# Nanobody against a Streptomyces anti-sigma factor antagonist

Target, an anti-sigma factor antagonist from an unclassified Streptomyces: MLRVTGELDHYTGPVLRQATEAALLDRGAGTVADLSGVQYCDSTGITVIINAHHRAEAIGTAFVIADSSPTMAELFKVLGLDQFLTCYPTVREAVAALTA

Starting nanobody, numbered sequentially along the chain: QVQLVETGGGLVQPGGSLRLSCAASGFTFSENFLGWARQVPGKGLEWVSYIASDGIALYQDSVKGRFTISRDNAKSTVYLQMNSLKPEDTAVYYCATLTGYRGGYGSGLSWGQGTQVTVSS

Computed backbone of the complex, before any changes:
Amino acid sequence: MLRVTGELDHYTGPVLRQATEAALLDRGAGTVADLSGVQYCDSTGITVIINAHHRAEAIGTAFVIADSSPTMAELFKVLGLDQFLTCYPTVREAVAALTA
Amino acid sequence: QVQLVETGGGLVQPGGSLRLSCAASGFTFSENFLGWARQVPGKGLEWVSYIASDGIALYQDSVKGRFTISRDNAKSTVYLQMNSLKPEDTAVYYCATLTGYRGGYGSGLSWGQGTQVTVSS
Repeated sequence: MLRVTGELDHYTGPVLRQATEAALLDRGAGTVADLSGVQYCDSTGITVIINAHHRAEAIGTAFVIADSSPTMAELFKVLGLDQFLTCYPTVREAVAALTA
Repeated sequence: QVQLVETGGGLVQPGGSLRLSCAASGFTFSENFLGWARQVPGKGLEWVSYIASDGIALYQDSVKGRFTISRDNAKSTVYLQMNSLKPEDTAVYYCATLTGYRGGYGSGLSWGQGTQVTVSS
């Protein structure tokens, strides 16, 4: 499970990218990205999320978003990413979906 | 200062094609997530297609297979090739980017002025 807090941008994106790759290679039940603490997101942040989704599909594992921040949920809907990414309102719901 | 200028809209018959262009300035174009949204008359704004900085494209289901987004980093321009147009594609189309803005409320998406696409017999 990956927890992101504060800003998701060009400063934090490389760290998230590395952590995401490590989690996806571990393969378990899948990877949950917890974005509930994210207060700011730019184009670099979005690109990391999209790349994580594509890498998960390529290797046959699950990558899902937990996003309890109203701002992030609205941003995903405006960008249409909620139709592309699997998003849950909470970490509990995301974990339940992966382990059911 | 971010500026986005859309061109290429017009009137077209169902089944026809249009190519929209969005000229961008005021930011590092090659590193930005850019795309198109549309305002359908009497309805809200909806996304259509986005292209990530590495060229990965996303499409709304209703346009997938008919629309193709592309970018030309040398010209700082994003394009939307719209084929097999339908009356329900009638809208004002806006180019948008998610800026690298930090801090402060009101930050986020930057939009162009829009270009009208009308699909009618």

All structures and binding outcomes here are computer predictions, not measurements.

## CDR3 and CDR1 near target Tyr40 and Ser43

The first mutation, G100T, replaces a CDR3 glycine that grazes target Tyr40 and Asp42. It is predicted to weaken binding, so the starting nanobody remains the parent, the best design so far. The mutant cannot be placed reliably on the target, perhaps because the loop needs glycine's small size or flexibility.

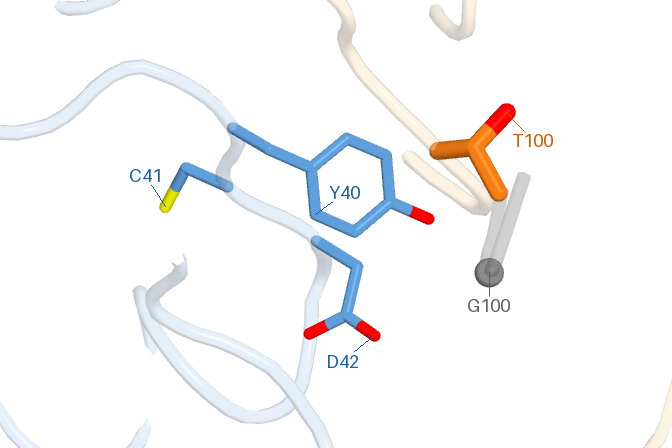
G100T beside target Tyr40, Cys41 and Asp42, with the old residue gray, the new one orange and the target's residues blue. These views use one predicted model apiece and draw its polar contacts as dashes; the text counts only contacts that most of the models share.

The next mutant combines E31S in CDR1 with R102N in CDR3. Glu31 brushes target Ser43, and Arg102 forms a salt bridge with target Glu7. Predicted binding is about the same, and the parent stays. Ser31 makes only light contacts, as does Asn102 with target Gln39, Tyr40 and Thr71. Gains elsewhere, including a hydrogen bond from framework Trp47 to the backbone of target Val78, may offset the lost salt bridge.

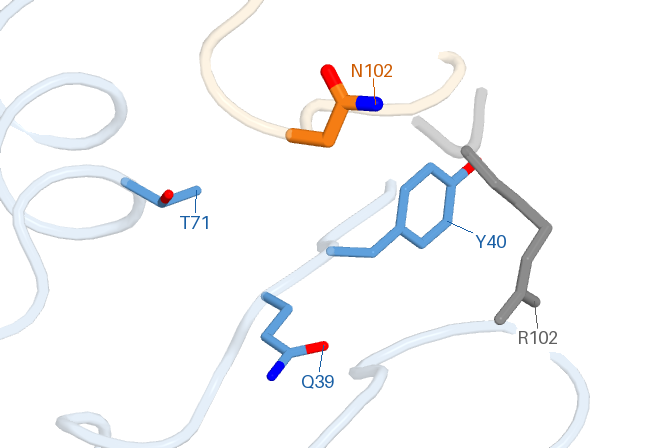
R102N with target Gln39, Tyr40 and Thr71, the old binder overlaid on the new pose.

F33E and G103N come together. Phe33 in CDR1 lies against target Ser43, Ile46, Ile50 and Leu79, with a backbone hydrogen bond to Ser43, while Gly103 in CDR3 has no steady contact. The pair is disfavored by the calculation and dropped. No dependable binding geometry emerges. A charge among hydrophobic side chains is a plausible cause, though G103N may contribute.

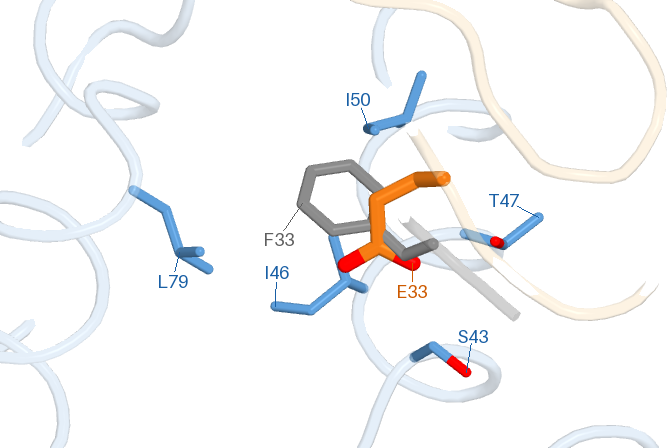
F33E with target Ser43, Ile46, Thr47, Ile50 and Leu79.

N32T alters a CDR1 residue that touches and hydrogen-bonds to target Ser43, and its partner S53T alters a CDR2 residue just reaching target Thr47. The calculation shows no clear preference, so neither is kept. Thr32 largely loses Ser43, while Thr53 rests against it and hydrogen-bonds to Thr47. Loss and gain may cancel.

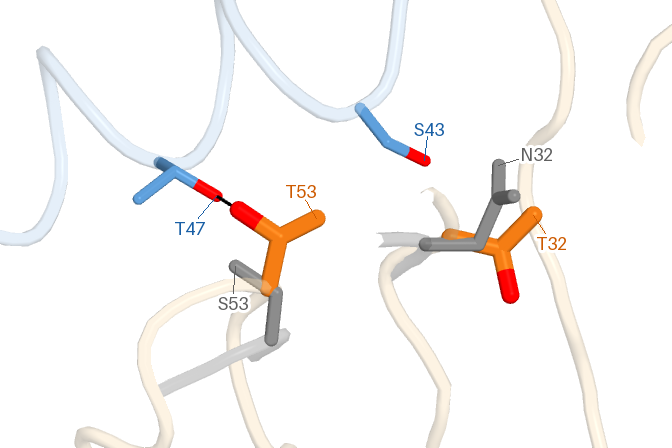
S53T and N32T with target Ser43 and Thr47.

## The CDR3 loop

Y101H and R102N change adjacent CDR3 residues. Tyr101 only skims target Tyr40, and Arg102 pairs with target Glu7. This mutant is predicted to bind more tightly and becomes the parent. His101 sits against target Tyr40 and Asp42. Asn102 nestles among target Tyr40, Cys41, Thr71, Met72 and Leu75, hydrogen-bonding to the Cys41 backbone and to Thr71. A short amide suits an exposed loop backbone, but Asn102 did not settle here alongside E31S, which suggests that it depends on its neighbors.

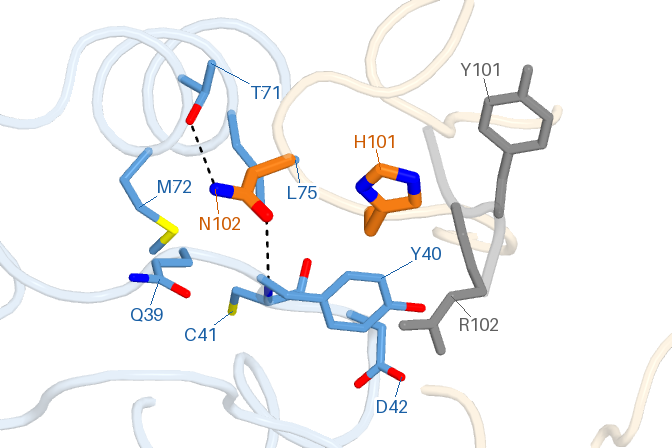
R102N and Y101H with target Tyr40, Cys41, Asp42, Thr71 and nearby residues, the old binder overlaid on the new pose.

H101M is paired with L109W, also in CDR3. His101 contacts target Tyr40 and Asp42, and Leu109 contacts target Val78 and Leu79. Predicted binding is far weaker, and the parent stands. With no trustworthy placement of the mutant, the cause is uncertain: tryptophan may be too bulky, or methionine may support the loop less well.

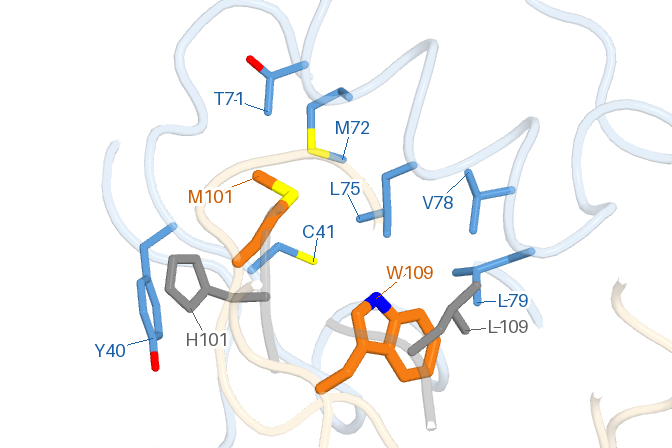
H101M and L109W with target residues including Tyr40, Leu75, Val78 and Leu79.

E31D shortens a CDR1 side chain that brushes target Ser43 and Thr44, while N102R removes the asparagine bonded to target Cys41 and Thr71. The calculation disfavors the pair, and it is set aside. Asp31 remains peripheral. Arg102 regains the salt bridge to target Glu7 but gives up those hydrogen bonds, and binder His101 loses its packing. The asparagine's network therefore seems worth more than the salt bridge.

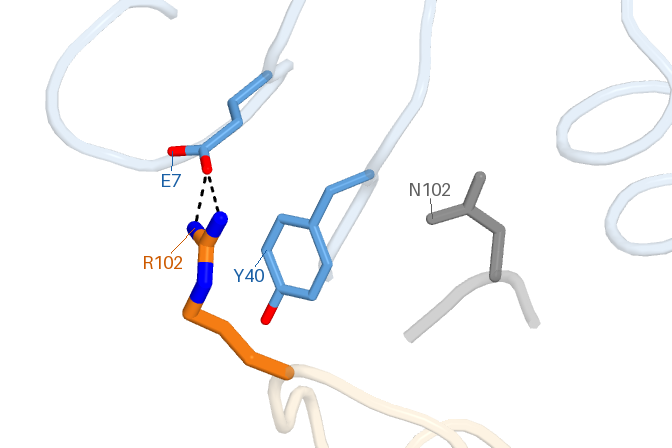
N102R with target Glu7 and Tyr40, the old binder overlaid on the new pose.

G103S adds a side chain where CDR3 lightly meets target Thr71. It is predicted to weaken binding, so glycine stays. Ser103 finds no steady partner, and neighboring Asn102 loses its hydrogen bond to target Thr71 and its contact with Met72. Glycine probably permits the loop shape that seats Asn102.

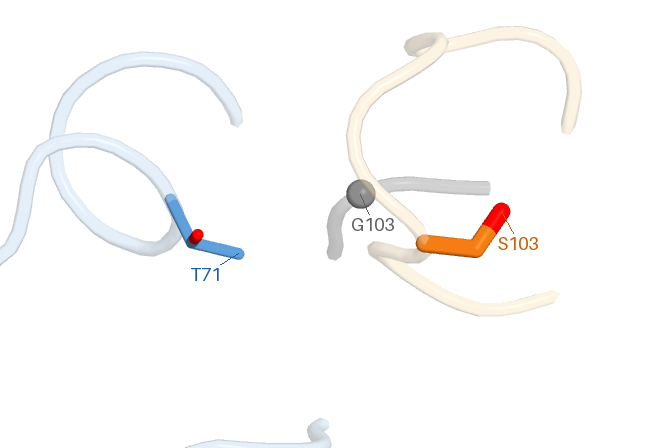
G103S with target Thr71.

## CDR1 and CDR2 along the target's Ser43–His54 helix

N32H replaces the CDR1 asparagine that touches and hydrogen-bonds to target Ser43. Predicted binding is essentially unchanged, and the mutation is not adopted. His32 keeps the contact without the hydrogen bond, suggesting that this bond is dispensable.

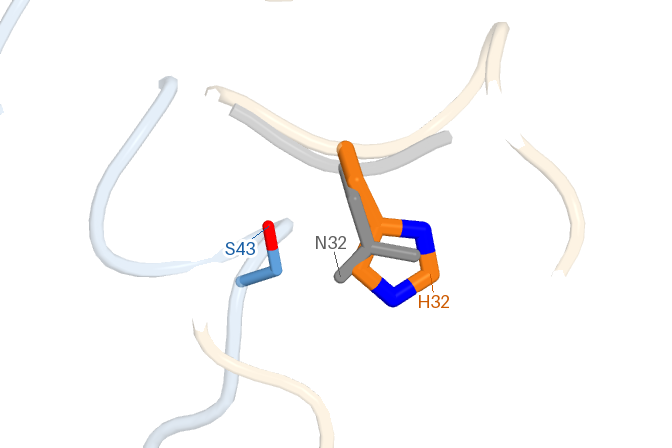
N32H with target Ser43.

F33I in CDR1 comes with A57P in CDR2. In this parent, Phe33 contacts target Ser43, Ile46 and Leu79, while Ala57 has no lasting contact. The calculation favors the mutant, and both mutations are carried forward. Ile33 keeps Ile46 and the backbone hydrogen bond to Ser43 but leaves Leu79, and Pro57 still has no steady partner. Binder Ala52 now meets target Thr47 and Ile50, and binder Ser53 gains a backbone hydrogen bond to Thr47. A smaller residue 33, a stiffer CDR2 or both may let the loop settle closer.

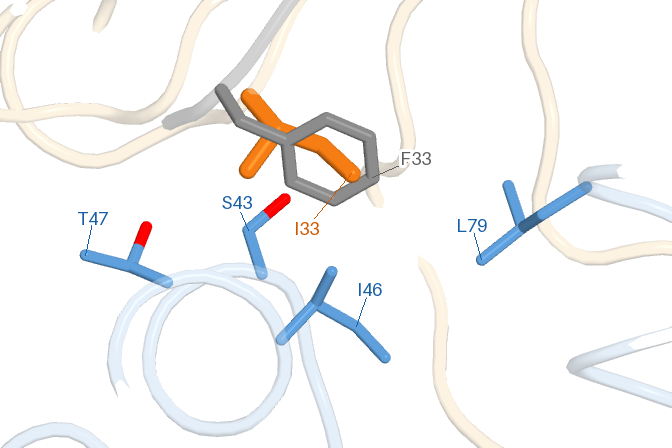
F33I with target Ser43, Ile46, Thr47 and Leu79.

I33P and Y50F are tested together. Ile33 touches target Ser43 and Ile46, with a backbone hydrogen bond to Ser43. Tyr50 in CDR2 lies against target Leu79, Leu81 and Phe84 and hydrogen-bonds to the Leu79 backbone. The mutant is predicted to bind far more weakly and is discarded. Its position on the target is unresolved, but each mutation could remove a hydrogen bond: proline has no backbone NH, and phenylalanine has no hydroxyl.

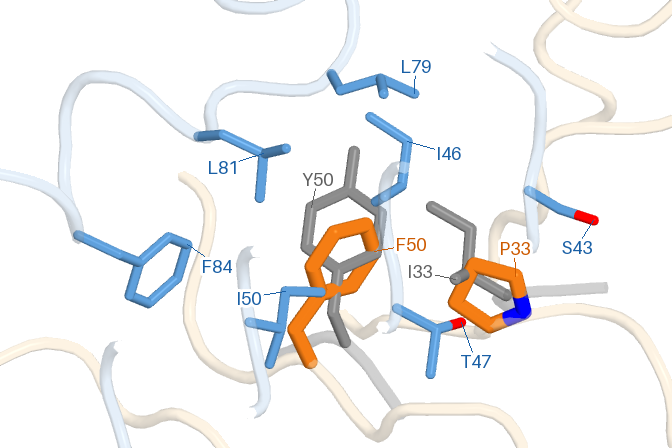
Y50F and I33P with target residues including Ser43, Ile46, Leu79 and Phe84.

A52Q enlarges the CDR2 alanine resting on target Thr47 and Ile50. The calculation strongly disfavors it, so alanine remains. Gln52 still reaches Ile50, but the nanobody shifts: its Ser53 loses the hydrogen bonds to target Thr47, and its Tyr50 leaves target Phe84. There seems to be too little room for a long side chain.

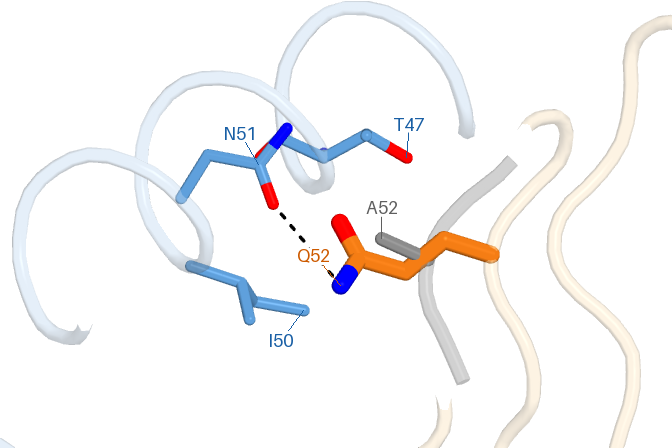
A52Q with target Thr47, Ile50 and Asn51.

S53G and L58V trim two CDR2 residues. Ser53 hydrogen-bonds to target Thr47, and Leu58 covers target Ile50 and Phe84. Predicted binding falls sharply, and neither mutation is retained. No reliable complex is obtained. Losing the serine hydroxyl, shortening the hydrophobic reach at position 58, or both could be responsible.

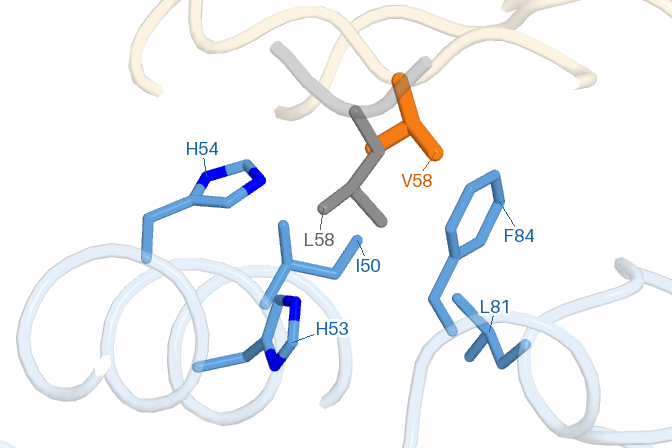
L58V with target Ile50, His53, His54, Leu81 and Phe84.

## Around target Leu79

L98E changes a CDR3 leucine that contacts target Asp42, Leu75 and Leu79 and makes a backbone hydrogen bond to Ser43. Weaker binding is predicted, and the parent is kept. Glu98 hydrogen-bonds to Ser43 and retains Leu79 but loses Asp42 and Leu75, while binder Asn32, Trp47 and His101 also lose contacts. A carboxylate is probably unwelcome between an aspartate and leucines.

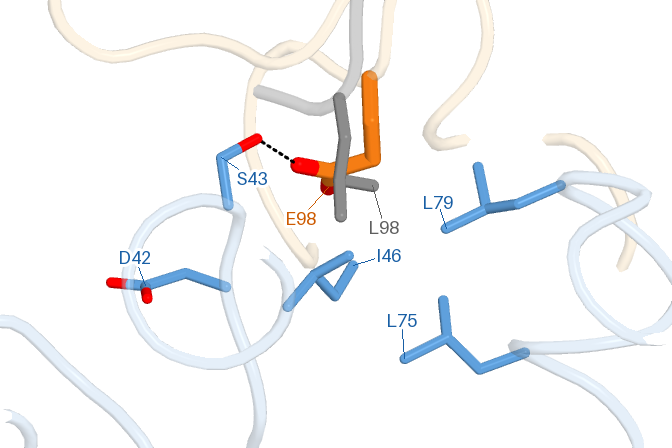
L98E with target Asp42, Ser43, Ile46, Leu75 and Leu79.

Y50W swaps the CDR2 tyrosine that touches target Leu79, Leu81 and Phe84 and hydrogen-bonds to the Leu79 backbone. It is predicted to strengthen binding and joins the parent. Trp50 preserves the hydrogen bond and the contacts with Leu79 and Phe84, though not Leu81. The contacts alone do not explain the gain; the broader ring may cover this hydrophobic patch better.

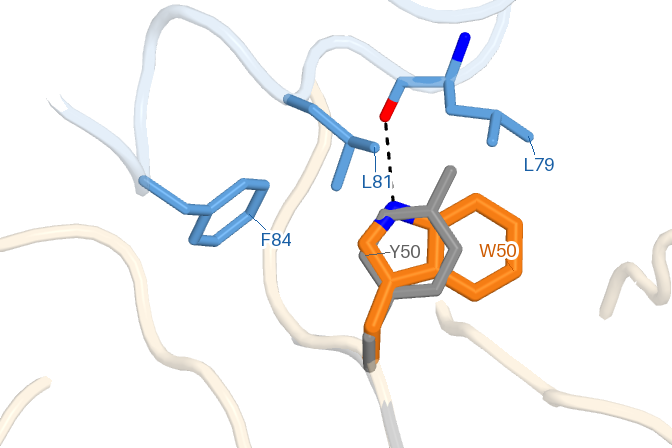
Y50W with target Leu79, Leu81 and Phe84.

## CDR2 near target Asn51

D54N and I56V both lie in CDR2, where Asp54 hydrogen-bonds to target Asn51 and Ile56 leans on target Ile50 and His54. Predicted binding hardly moves, and the parent stays. Asn54 and Val56 keep the same contacts, which likely explains the tolerance.

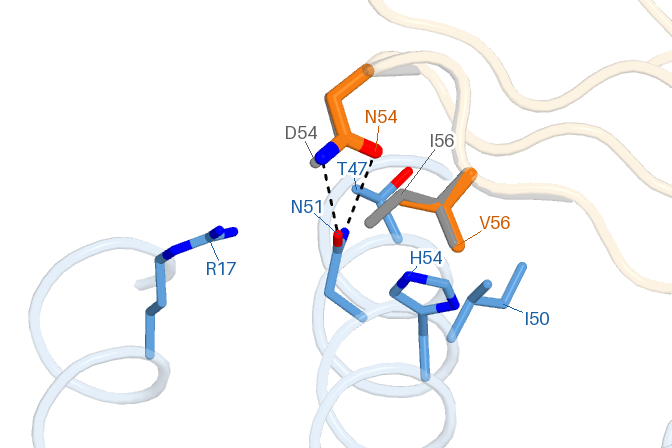
I56V and D54N with target Arg17, Thr47, Ile50, Asn51 and His54.

D54N alone removes the charge from the partner of target Asn51. The calculation is again indifferent, so Asp54 remains. Asn54 keeps the hydrogen bond, implying that the charge matters little.

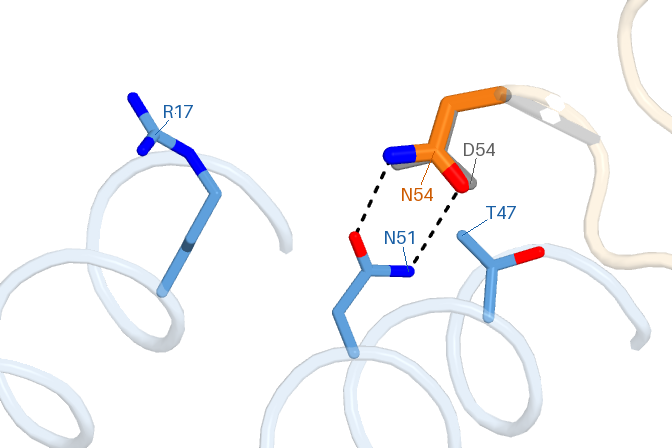
D54N with target Arg17, Thr47 and Asn51.

## The whole interface

The best design carries F33I, Y50W, A57P, Y101H and R102N. It is predicted to bind far more tightly than the starting nanobody, with a confidently modelled interface.

Final sequence: QVQLVETGGGLVQPGGSLRLSCAASGFTFSENILGWARQVPGKGLEWVSWIASDGIPLYQDSVKGRFTISRDNAKSTVYLQMNSLKPEDTAVYYCATLTGHNGGYGSGLSWGQGTQVTVSS

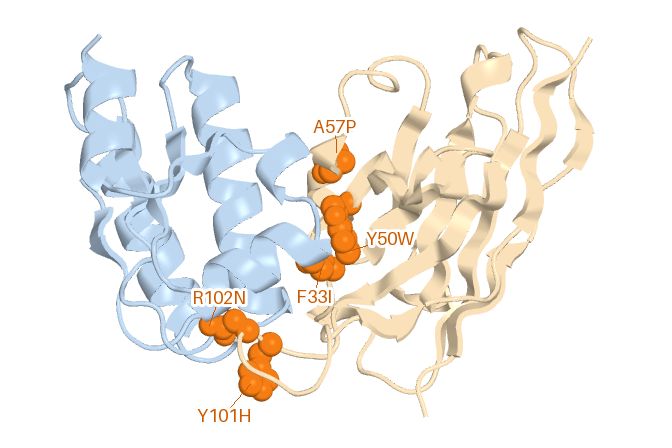
The final complex, with the target pale blue, the binder pale orange and side chains that differ from the start as orange spheres.

The predictions favor hydrophobic cover for target Leu75, Val78, Leu79 and Phe84, supplied by binder Trp47, Trp50, Leu58, Leu98 and Leu109. At position 50, they prefer a large aromatic side chain that can also donate a hydrogen bond.

Along the target's Ser43–His54 helix, they favor a binder with hydrophobic Ile33, introduced together with Pro57, a small Ala52, and hydrogen-bonding side chains at 53 and 54 for target Thr47 and Asn51. At the target's Tyr40–Asp42 loop, they favor binder His101 and Asn102 together, flanked by glycines. Binder positions 32, 54 and 56 appear tolerant of the substitutions tried.

The calculation argues against bulk at binder position 52, negative charge at 98, and replacing Gly100 or Gly103. Glutamate or proline at 33, Phe50, Gly53, Val58, Met101, Trp109 and a return to Arg102 also look risky, although each is disfavored only as part of a pair.